We started from a nanobody of 119 residues, set against a bacterial ABM domain-containing protein.

The target sequence was: MIARMWRGIATQERANEYVKHLQHSVFPELRQIDGFKGVYLLRRNSSEDIEFLVLTLWESMDAIRKFAGENPEVAVVAPTARALFREYDAEVKHFEIVLNL

The starting nanobody was: QVQLAETGGGLVQPGGARTLSCAASESINSLVSMGWYRQAPGKPRELVAEITPGGIATYGDSLKGRFTISRDNAANTVNLQMNNLAPEDTALYYCNAQKGRGRRIANYWGQGTQVTVSS

Predicted structure:
């Protein structure tokens, strides 16, 4: 099983817009893809910024390519979502899940 | 830190035209992209247009054919030509630049310039 990790740093003001974007526009699409296993949307507050970590879970890299295309390391982020961040990952990281309790 | 300065906003009649300009504090060729977003009161900020150093332009869904983004390398500006303006185009227009920072991209924004379309 593979974890796909994307990270971005949003302002306090924009953080809720990003959560709504994922819920409305991204997560429904992901749930229809064979081999998609789940998602964790993680948030960490700092003084002025909100760090988001999006961790999606997949059966295989082939399942990820159904979502991300032939270059799966390239992040899939709509322009309106990109605009919500001070900075964000241009490329994602993929991890093999070795242990899940 | 990339500094962006917008010019060209103001009041315009319906059906009119206006050009927005954005000057950047570093070479526009060193940025991942530059572009324009807009935000009307009570609405989310939306893409108007963006352009890469290679000249590839992307436009917002409802703006094709009326708006044109271009690069001026000599002036170090990115320009937005807006034609046939309508009241629904009234918004605060922001210049945006994206700069690579290792494996991340940083967003930079201008202060915004107001375009108001009224009869």
């Amino acid at each position: 099983m593979i974890a796909r990790m994307w990270r971005g740093i949003a302002t306090q003001e924009r953080a809720n817009e990003y959560v709504k974007h994922l819920q409305h526009s991204v997560f429904p699409e992901l749930r229809q893809i064979d081999g998609f296993k789940g998602v964790y949307l993680l948030r960490r507050n700092s003084s002025e910024d909100i760090e988001f970590l999006v961790l999606t879970l997949w059966e295989s890299m082939d399942a990820i390519r159904k979502f991300a295309g032939e270059n799966p390391e390239v992040a899939v982020v709509a322009p309106t979502a990109r605009a919500l961040f001070r900075e964000y990952d241009a490329e994602v990281k993929h991890f093999e899940i070795v242990l899940n309790l | 830190q990339v500094q962006l300065a917008e010019t060209g906003g103001g009041l315009v009649q319906p059906g009119g035209a206006r050009t927005l300009s954005c000057a950047a504090s570093e070479s526009i060729n060193s940025l991942v992209s530059m572009g324009w977003y807009r935000q009307a009161p009570g609405k989310p900020r939306e893409l108007v247009a963006e352009i890469t150093p290679g000249g590839i332009a992307t436009y917002g869904d409802s703006l094709k054919g009326r708006f044109t983004i271009s690069r001026d390398n000599a002036a170090n500006t990115v320009n937005l030509q807006m034609n046939n303006l309508a009241p629904e185009d009234t918004a605060l227009y922001y210049c945006n630049a994206q700069k690579g920072r290792g494996r991340r991209i940083a967003n930079y924004w201008g202060q915004g310039t107001q375009v108001t379309v009224s009869s």

Every structure and every effect on binding here was computed, and none was measured. Residues are numbered sequentially along each chain, without an antibody numbering scheme.

The nanobody's third binding loop, CDR3, lay along a target strand. Its Arg103, Ile105 and Asn107 made backbone hydrogen bonds with the target's Ala90, Tyr88 and Arg86, respectively. Nearby, framework residues Tyr37, Leu47 and Trp109 covered a helical patch of the target at Pro79 and Ala83, and Glu50 of CDR2 formed a salt bridge with target Arg82. Each mutant was built from, and compared with, the best design so far, which I'll call the parent.

Following the swaps of isoleucine 105 to glutamate and asparagine 107 to tryptophan, predicted binding was greatly reduced. In the parent, Ile105 rested against the target's Tyr88 and Ala90, and Asn107 hydrogen-bonded to the target backbone at Arg82 and Phe85. The mutant could not be placed reliably. A charge on a nonpolar patch or a bulky ring beside the backbone might each have been responsible.

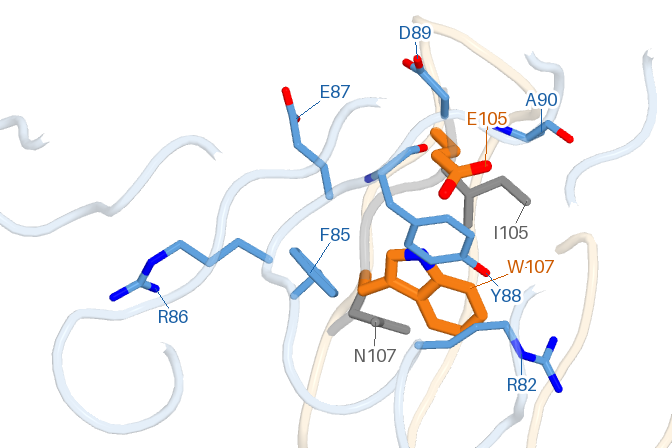
The swaps to Glu105 and Trp107 are overlaid on the parent's pose near target Arg82, Phe85, Tyr88 and Ala90, with old side chains gray, new ones orange and target residues blue. Here and below, any dashes link polar atoms that lie close in one sampled model; the text follows the consensus of the predictions, so the two can differ.

With glutamine 98 to asparagine and isoleucine 105 to tryptophan, the binder was expected to bind much less tightly. Asn98 kept the hydrogen bond to target Tyr88, and Trp105 kept isoleucine's contacts with target Tyr88 and Ala90. But the pose shifted: binder Glu50 came against target Pro79, and binder Arg104 lost its salt bridge to target Glu87. Fitting in the large indole may have moved the binder, though neither swap was tested alone.

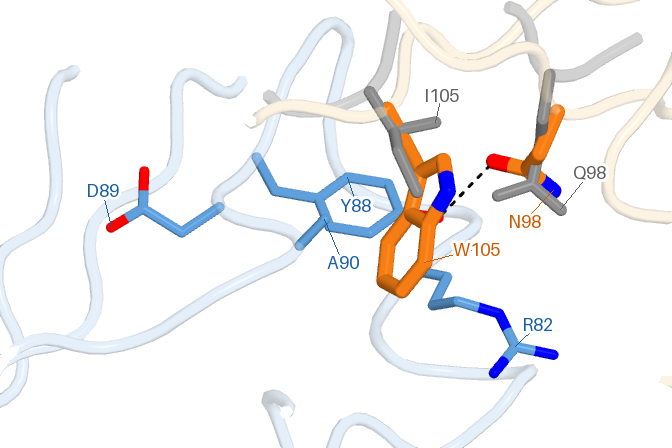
The swaps to Asn98 and Trp105 are shown with target Arg82, Tyr88, Asp89 and Ala90.

Relative to the parent, the mutant with arginine 104 to glutamate and isoleucine 105 to arginine was predicted to bind far worse. Arg104 had formed salt bridges with the target's Glu87 and Asp89, despite lying near target Arg7. No dependable pose emerged, so I can only infer that glutamate was repelled by those acids, that arginine suited isoleucine's nonpolar site poorly, or both.

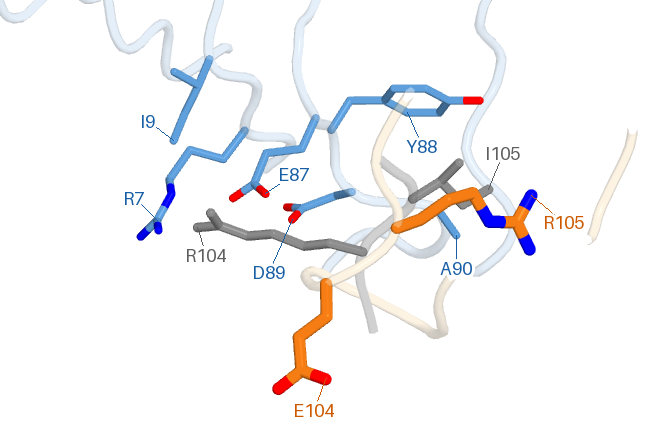
The swaps to Glu104 and Arg105 are overlaid on the parent's pose near target Arg7, Glu87, Tyr88 and Asp89.

The binder was then changed by glutamine 98 to valine and arginine 103 to valine, and what followed was a large impairment in computed binding. Gln98 had hydrogen-bonded to target Tyr88, and Arg103 had paired its backbone with target Ala90. Valine's side chain cannot form hydrogen bonds, but the mutant had no trustworthy pose, and the cause stayed unresolved.

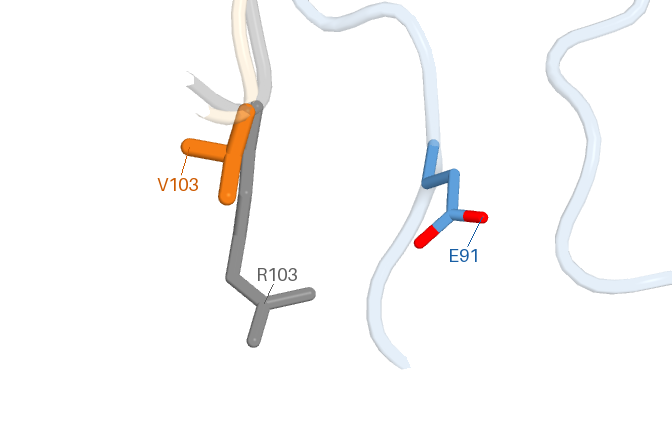
The swap of arginine 103 to valine is shown beside target Glu91.

Following arginine 103 to serine and alanine 106 to threonine, the binder was predicted to hold the target about as tightly as the parent. Ser103 kept the backbone bond to target Ala90, and Thr106, like alanine, only grazed target Arg86 and Glu87. Binder Arg104 leaned on target Glu87 in place of Tyr88. The swaps were not kept.

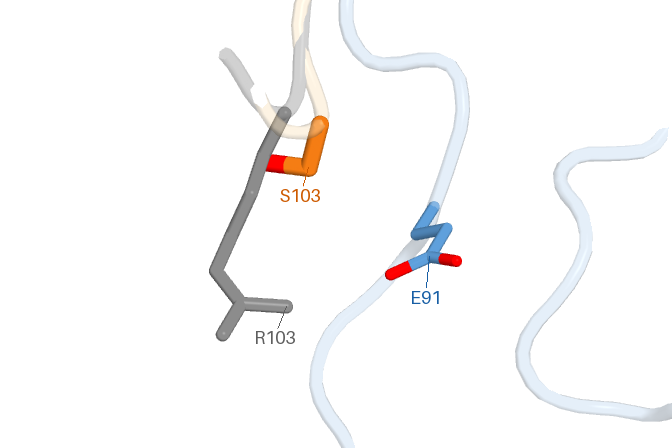
The swap of arginine 103 to serine is shown beside target Glu91.

With isoleucine 105 to leucine and alanine 106 to leucine, modelled affinity stayed about where it was. Leu105 reproduced isoleucine's contacts with target Tyr88 and Ala90, as seems reasonable for a nonpolar side chain of the same size. Leu106 reached further than alanine and lay against target Glu87, but the pair brought no net gain and the parent stood.

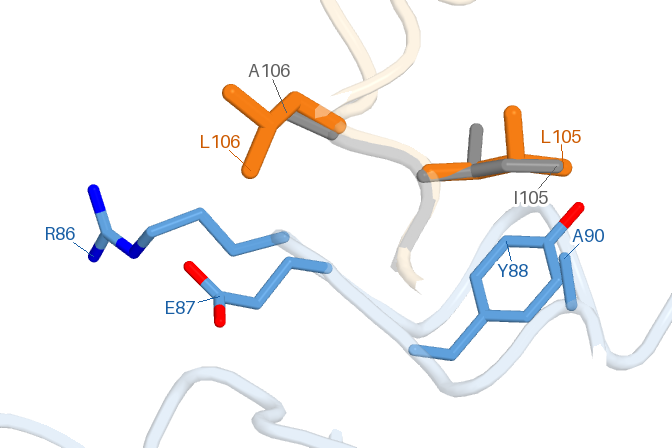
The swaps to Leu105 and Leu106 are shown with target Arg86, Glu87, Tyr88 and Ala90.

Following arginine 103 to serine on its own, predicted binding was essentially unaltered. The bond to target Ala90 survived, and binder Arg104 picked up a contact with target Arg7. Position 103 held the target through its backbone, which probably explains why the long, charged side chain was dispensable.

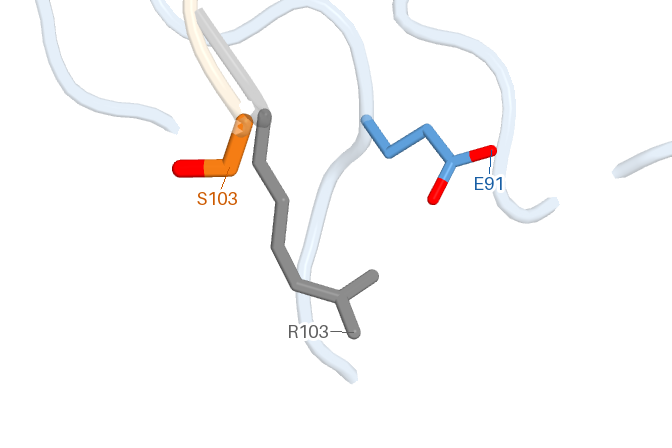
The lone swap of arginine 103 to serine appears with target Glu91.

With asparagine 107 to histidine, the binder was expected to bind far less tightly. Asparagine's small amide had hydrogen-bonded to the target backbone at Arg82 and Phe85, where the helix gives way to a loop. The mutant found no convincing pose. A rigid, polar ring may have fitted that corner badly.

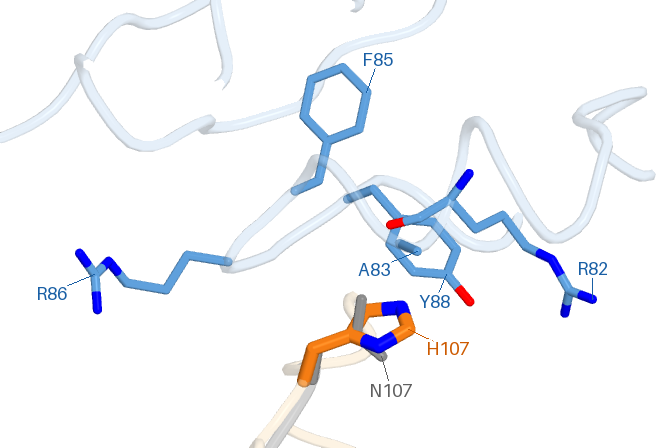
The swap of asparagine 107 to histidine is shown among target Arg82, Ala83, Phe85, Arg86 and Tyr88.

Relative to the parent, asparagine 107 to aspartate gave much worse predicted binding. Again the binder could not be placed with confidence. Aspartate has nearly the shape of asparagine, so size was an unlikely cause. More plausibly, it brought a negative charge up to the target's backbone carbonyl oxygens, where the amide had donated hydrogen bonds.

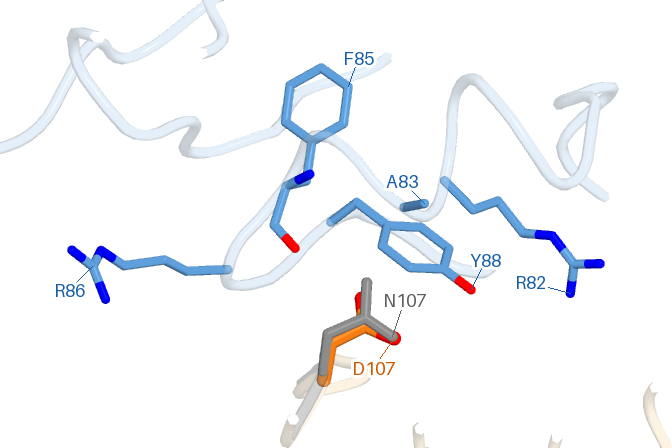
The swap of asparagine 107 to aspartate is overlaid on the parent's pose near target Arg82, Phe85 and Arg86.

In CDR2, the binder was changed by glutamate 50 to proline, and computed binding was impaired. The salt bridge to target Arg82 disappeared, and proline made no lasting contact in return. Losing the charge pair was the simplest explanation, although proline might also have strained the binder's backbone.

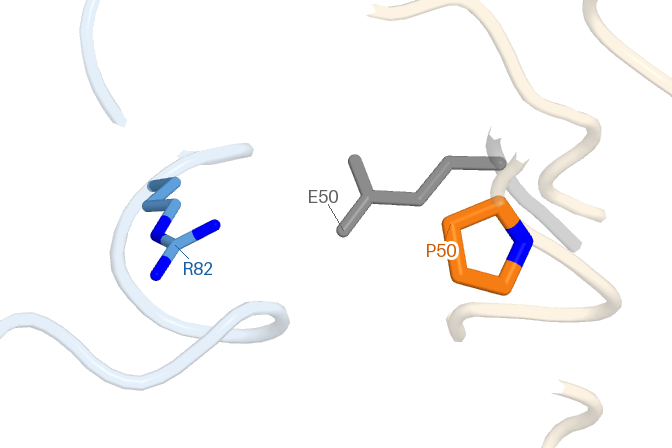
The swap of glutamate 50 to proline is shown opposite target Arg82.

Following alanine 106 to arginine, the binder was predicted to bind more tightly. Where alanine had hardly reached the target strand, arginine formed a salt bridge with its Glu87, suggesting that a long, positive side chain suited this acidic spot. The neighbours gained too: binder Arg103 hydrogen-bonded to the backbone of target Glu91 and lay against target Lys93, while binder Arg104 settled onto Glu87. This mutant became the parent.

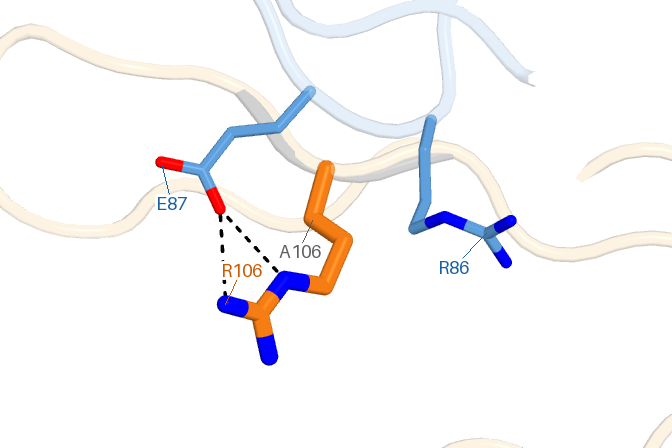
The swap of alanine 106 to arginine is shown with target Arg86 and Glu87.

On swapping arginine 106 to histidine, modelled affinity decreased. Histidine still touched target Glu87 but made no salt bridge, and binder Arg104 no longer packed against that residue. Being shorter and mostly uncharged, histidine presumably could not supply the same attraction.

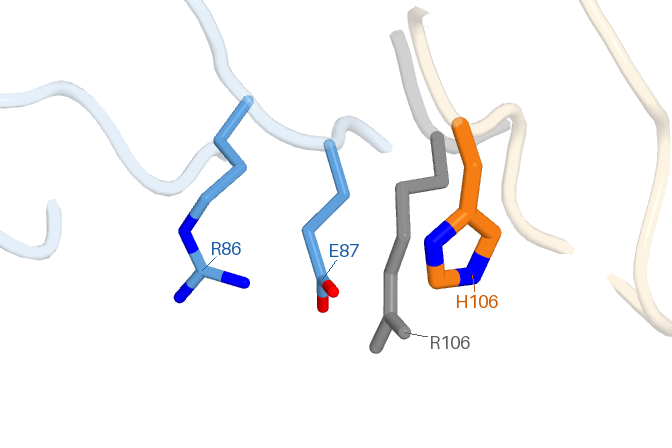
The swap of arginine 106 to histidine is shown with target Arg86 and Glu87.

Following asparagine 107 to leucine, predicted binding was about unchanged. Leucine gave up the side-chain hydrogen bonds to target Arg82 and Phe85, kept the backbone bond to target Arg86, and leaned on target Tyr88. The contacts recently gained by binder Arg103 and Arg104 were lost. So the amide was not essential, at least with Arg106 present, perhaps because nonpolar packing compensated. The parent kept Asn107.

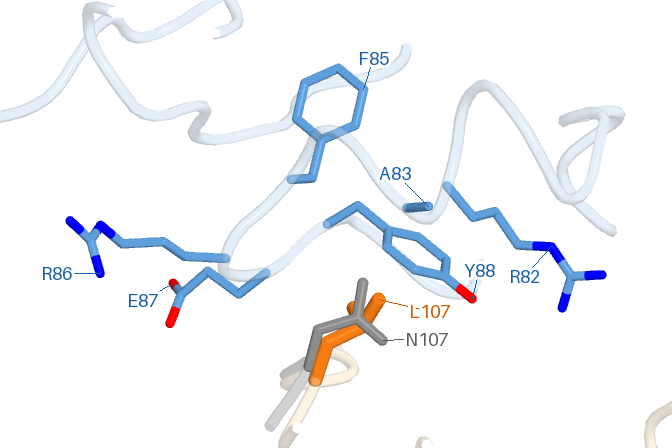
The swap of asparagine 107 to leucine is shown among target Arg82, Phe85, Arg86 and Tyr88.

With arginine 106 to tyrosine, the binder was expected to bind less tightly. The ring lay against target Glu87 without a salt bridge, and binder Arg104 lost its packing against target Glu87 and Tyr88. As with histidine, filling the space apparently did not replace the charge.

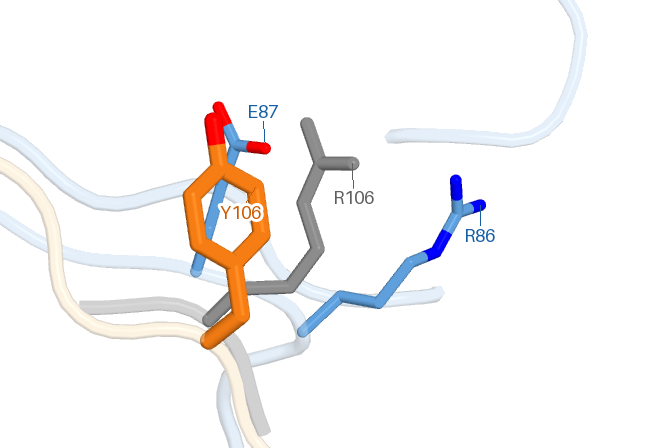
The swap of arginine 106 to tyrosine is shown with target Arg86 and Glu87.

Relative to the parent, the mutant with glutamine 98 to leucine and glycine 100 to leucine was predicted to bind better. Leu98 lost the hydrogen bond to target Tyr88 and only brushed that residue and target Arg82. Leu100 just reached target Ala90, where glycine had made no stable contact. The extra contacts that binder Arg103 and Arg104 had gained alongside Arg106 also went. These changes did not explain the improvement, and neither swap could be credited alone. Both were carried into the new parent.

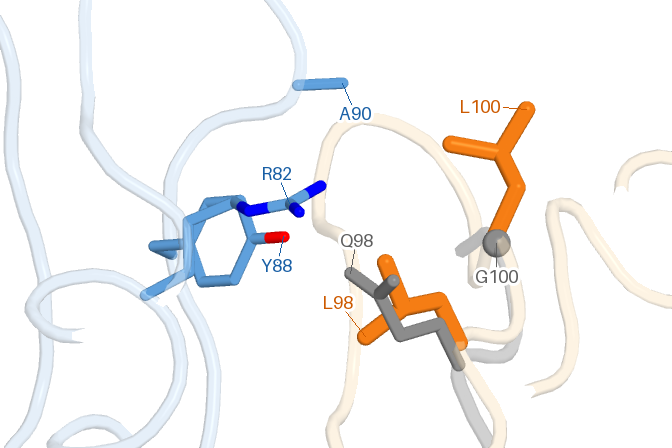
The swaps to Leu98 and Leu100 are shown with target Arg82, Tyr88 and Ala90.

The binder was changed by glutamate 50 to glutamine, and the result was weaker computed binding. Glutamine is about the same size but neutral, and the salt bridge with target Arg82 dwindled to a glancing touch. Together with the proline mutant, this pointed to the negative charge as what mattered.

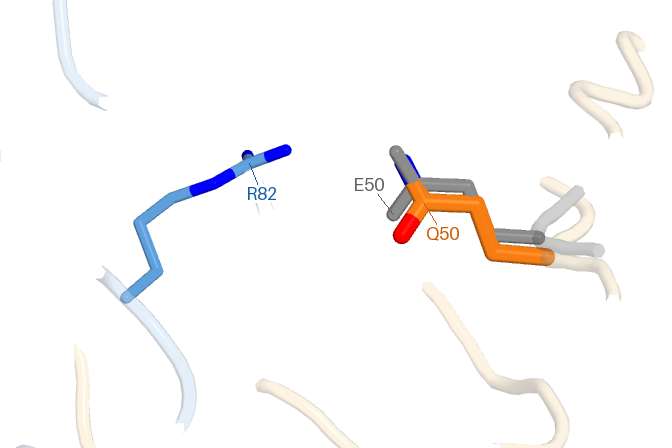
The swap of glutamate 50 to glutamine is shown opposite target Arg82.

Following isoleucine 105 to methionine and arginine 106 to phenylalanine, the binder was predicted to hold the target less tightly. Met105 preserved the contacts with target Tyr88 and Ala90. Phe106 rested on target Glu87, as arginine had in this parent, but lacked the salt bridge. That loss was the likelier cause, given the other rings tried there, though methionine may have contributed.

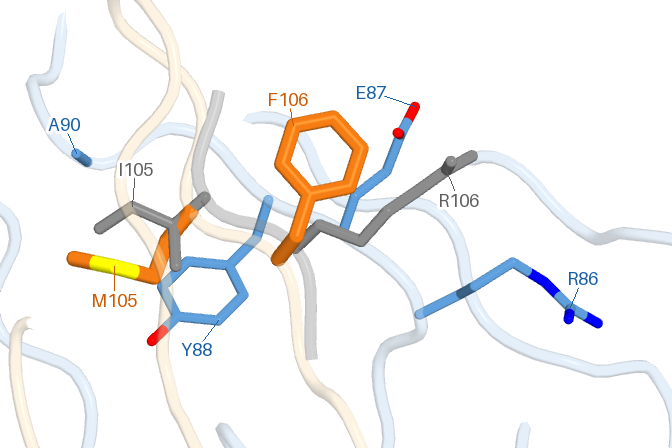
The swaps to Met105 and Phe106 are shown with target Arg86, Glu87, Tyr88 and Ala90.

With glutamate 50 to tryptophan and arginine 103 to histidine, modelled affinity fell sharply. The binder took a different pose. Trp50 lay across the target from Val76 to Pro79, with no bridge to Arg82. His103 hydrogen-bonded to target Glu91, whereas arginine had paired with the backbone of target Ala90 and sat near the like charge of target Lys93. The new contacts apparently did not make up for the old arrangement, though the two swaps could not be separated.

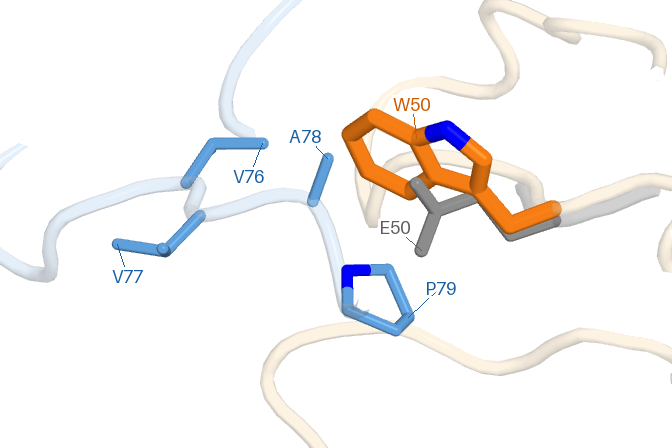
The swap of glutamate 50 to tryptophan is shown with target Val76, Val77, Ala78 and Pro79, with the parent overlaid on the new pose.

The best design overall therefore carried alanine 106 to arginine, glutamine 98 to leucine and glycine 100 to leucine. It was predicted to bind far better than the starting nanobody, with moderate confidence in its modelled interface.

Its sequence was: QVQLAETGGGLVQPGGARTLSCAASESINSLVSMGWYRQAPGKPRELVAEITPGGIATYGDSLKGRFTISRDNAANTVNLQMNNLAPEDTALYYCNALKLRGRRIRNYWGQGTQVTVSS

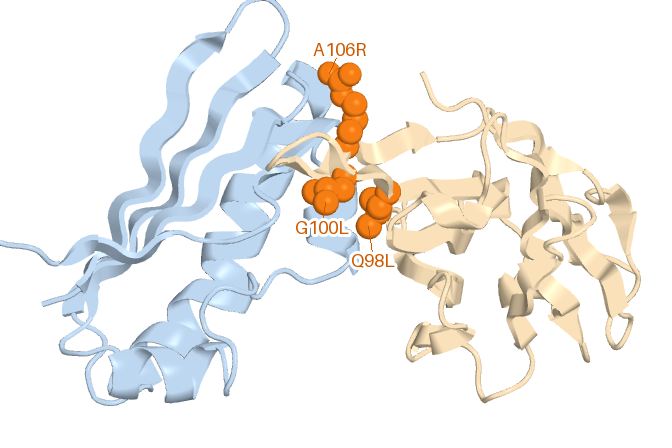
The whole final complex is shown with the target pale blue, the binder pale orange and the side chains that differ from the start as orange spheres.

So what did this target want? The predictions favored a CDR3 whose backbone paired with the target from Arg86 to Ala90, while the binder's Tyr37, Leu47 and Trp109, which were never varied, covered the helix. They favored complementary charges: glutamate at binder position 50 facing target Arg82, and arginine at 106, probably also at 104, facing target Glu87. A medium-sized nonpolar side chain seemed to suit binder position 105, position 103 tolerated serine, and 107 accepted asparagine or, alongside Arg106, leucine. Leucines at 98 and 100 were favored as a pair, for reasons that stayed unclear.

The predictions argued against removing the charge at binder positions 50 or 106, and against histidine or aspartate at 107. Charged or very bulky residues at 105, an acid at 104 and tryptophan at 50 or 107 also looked worth avoiding, though that evidence came only from paired swaps.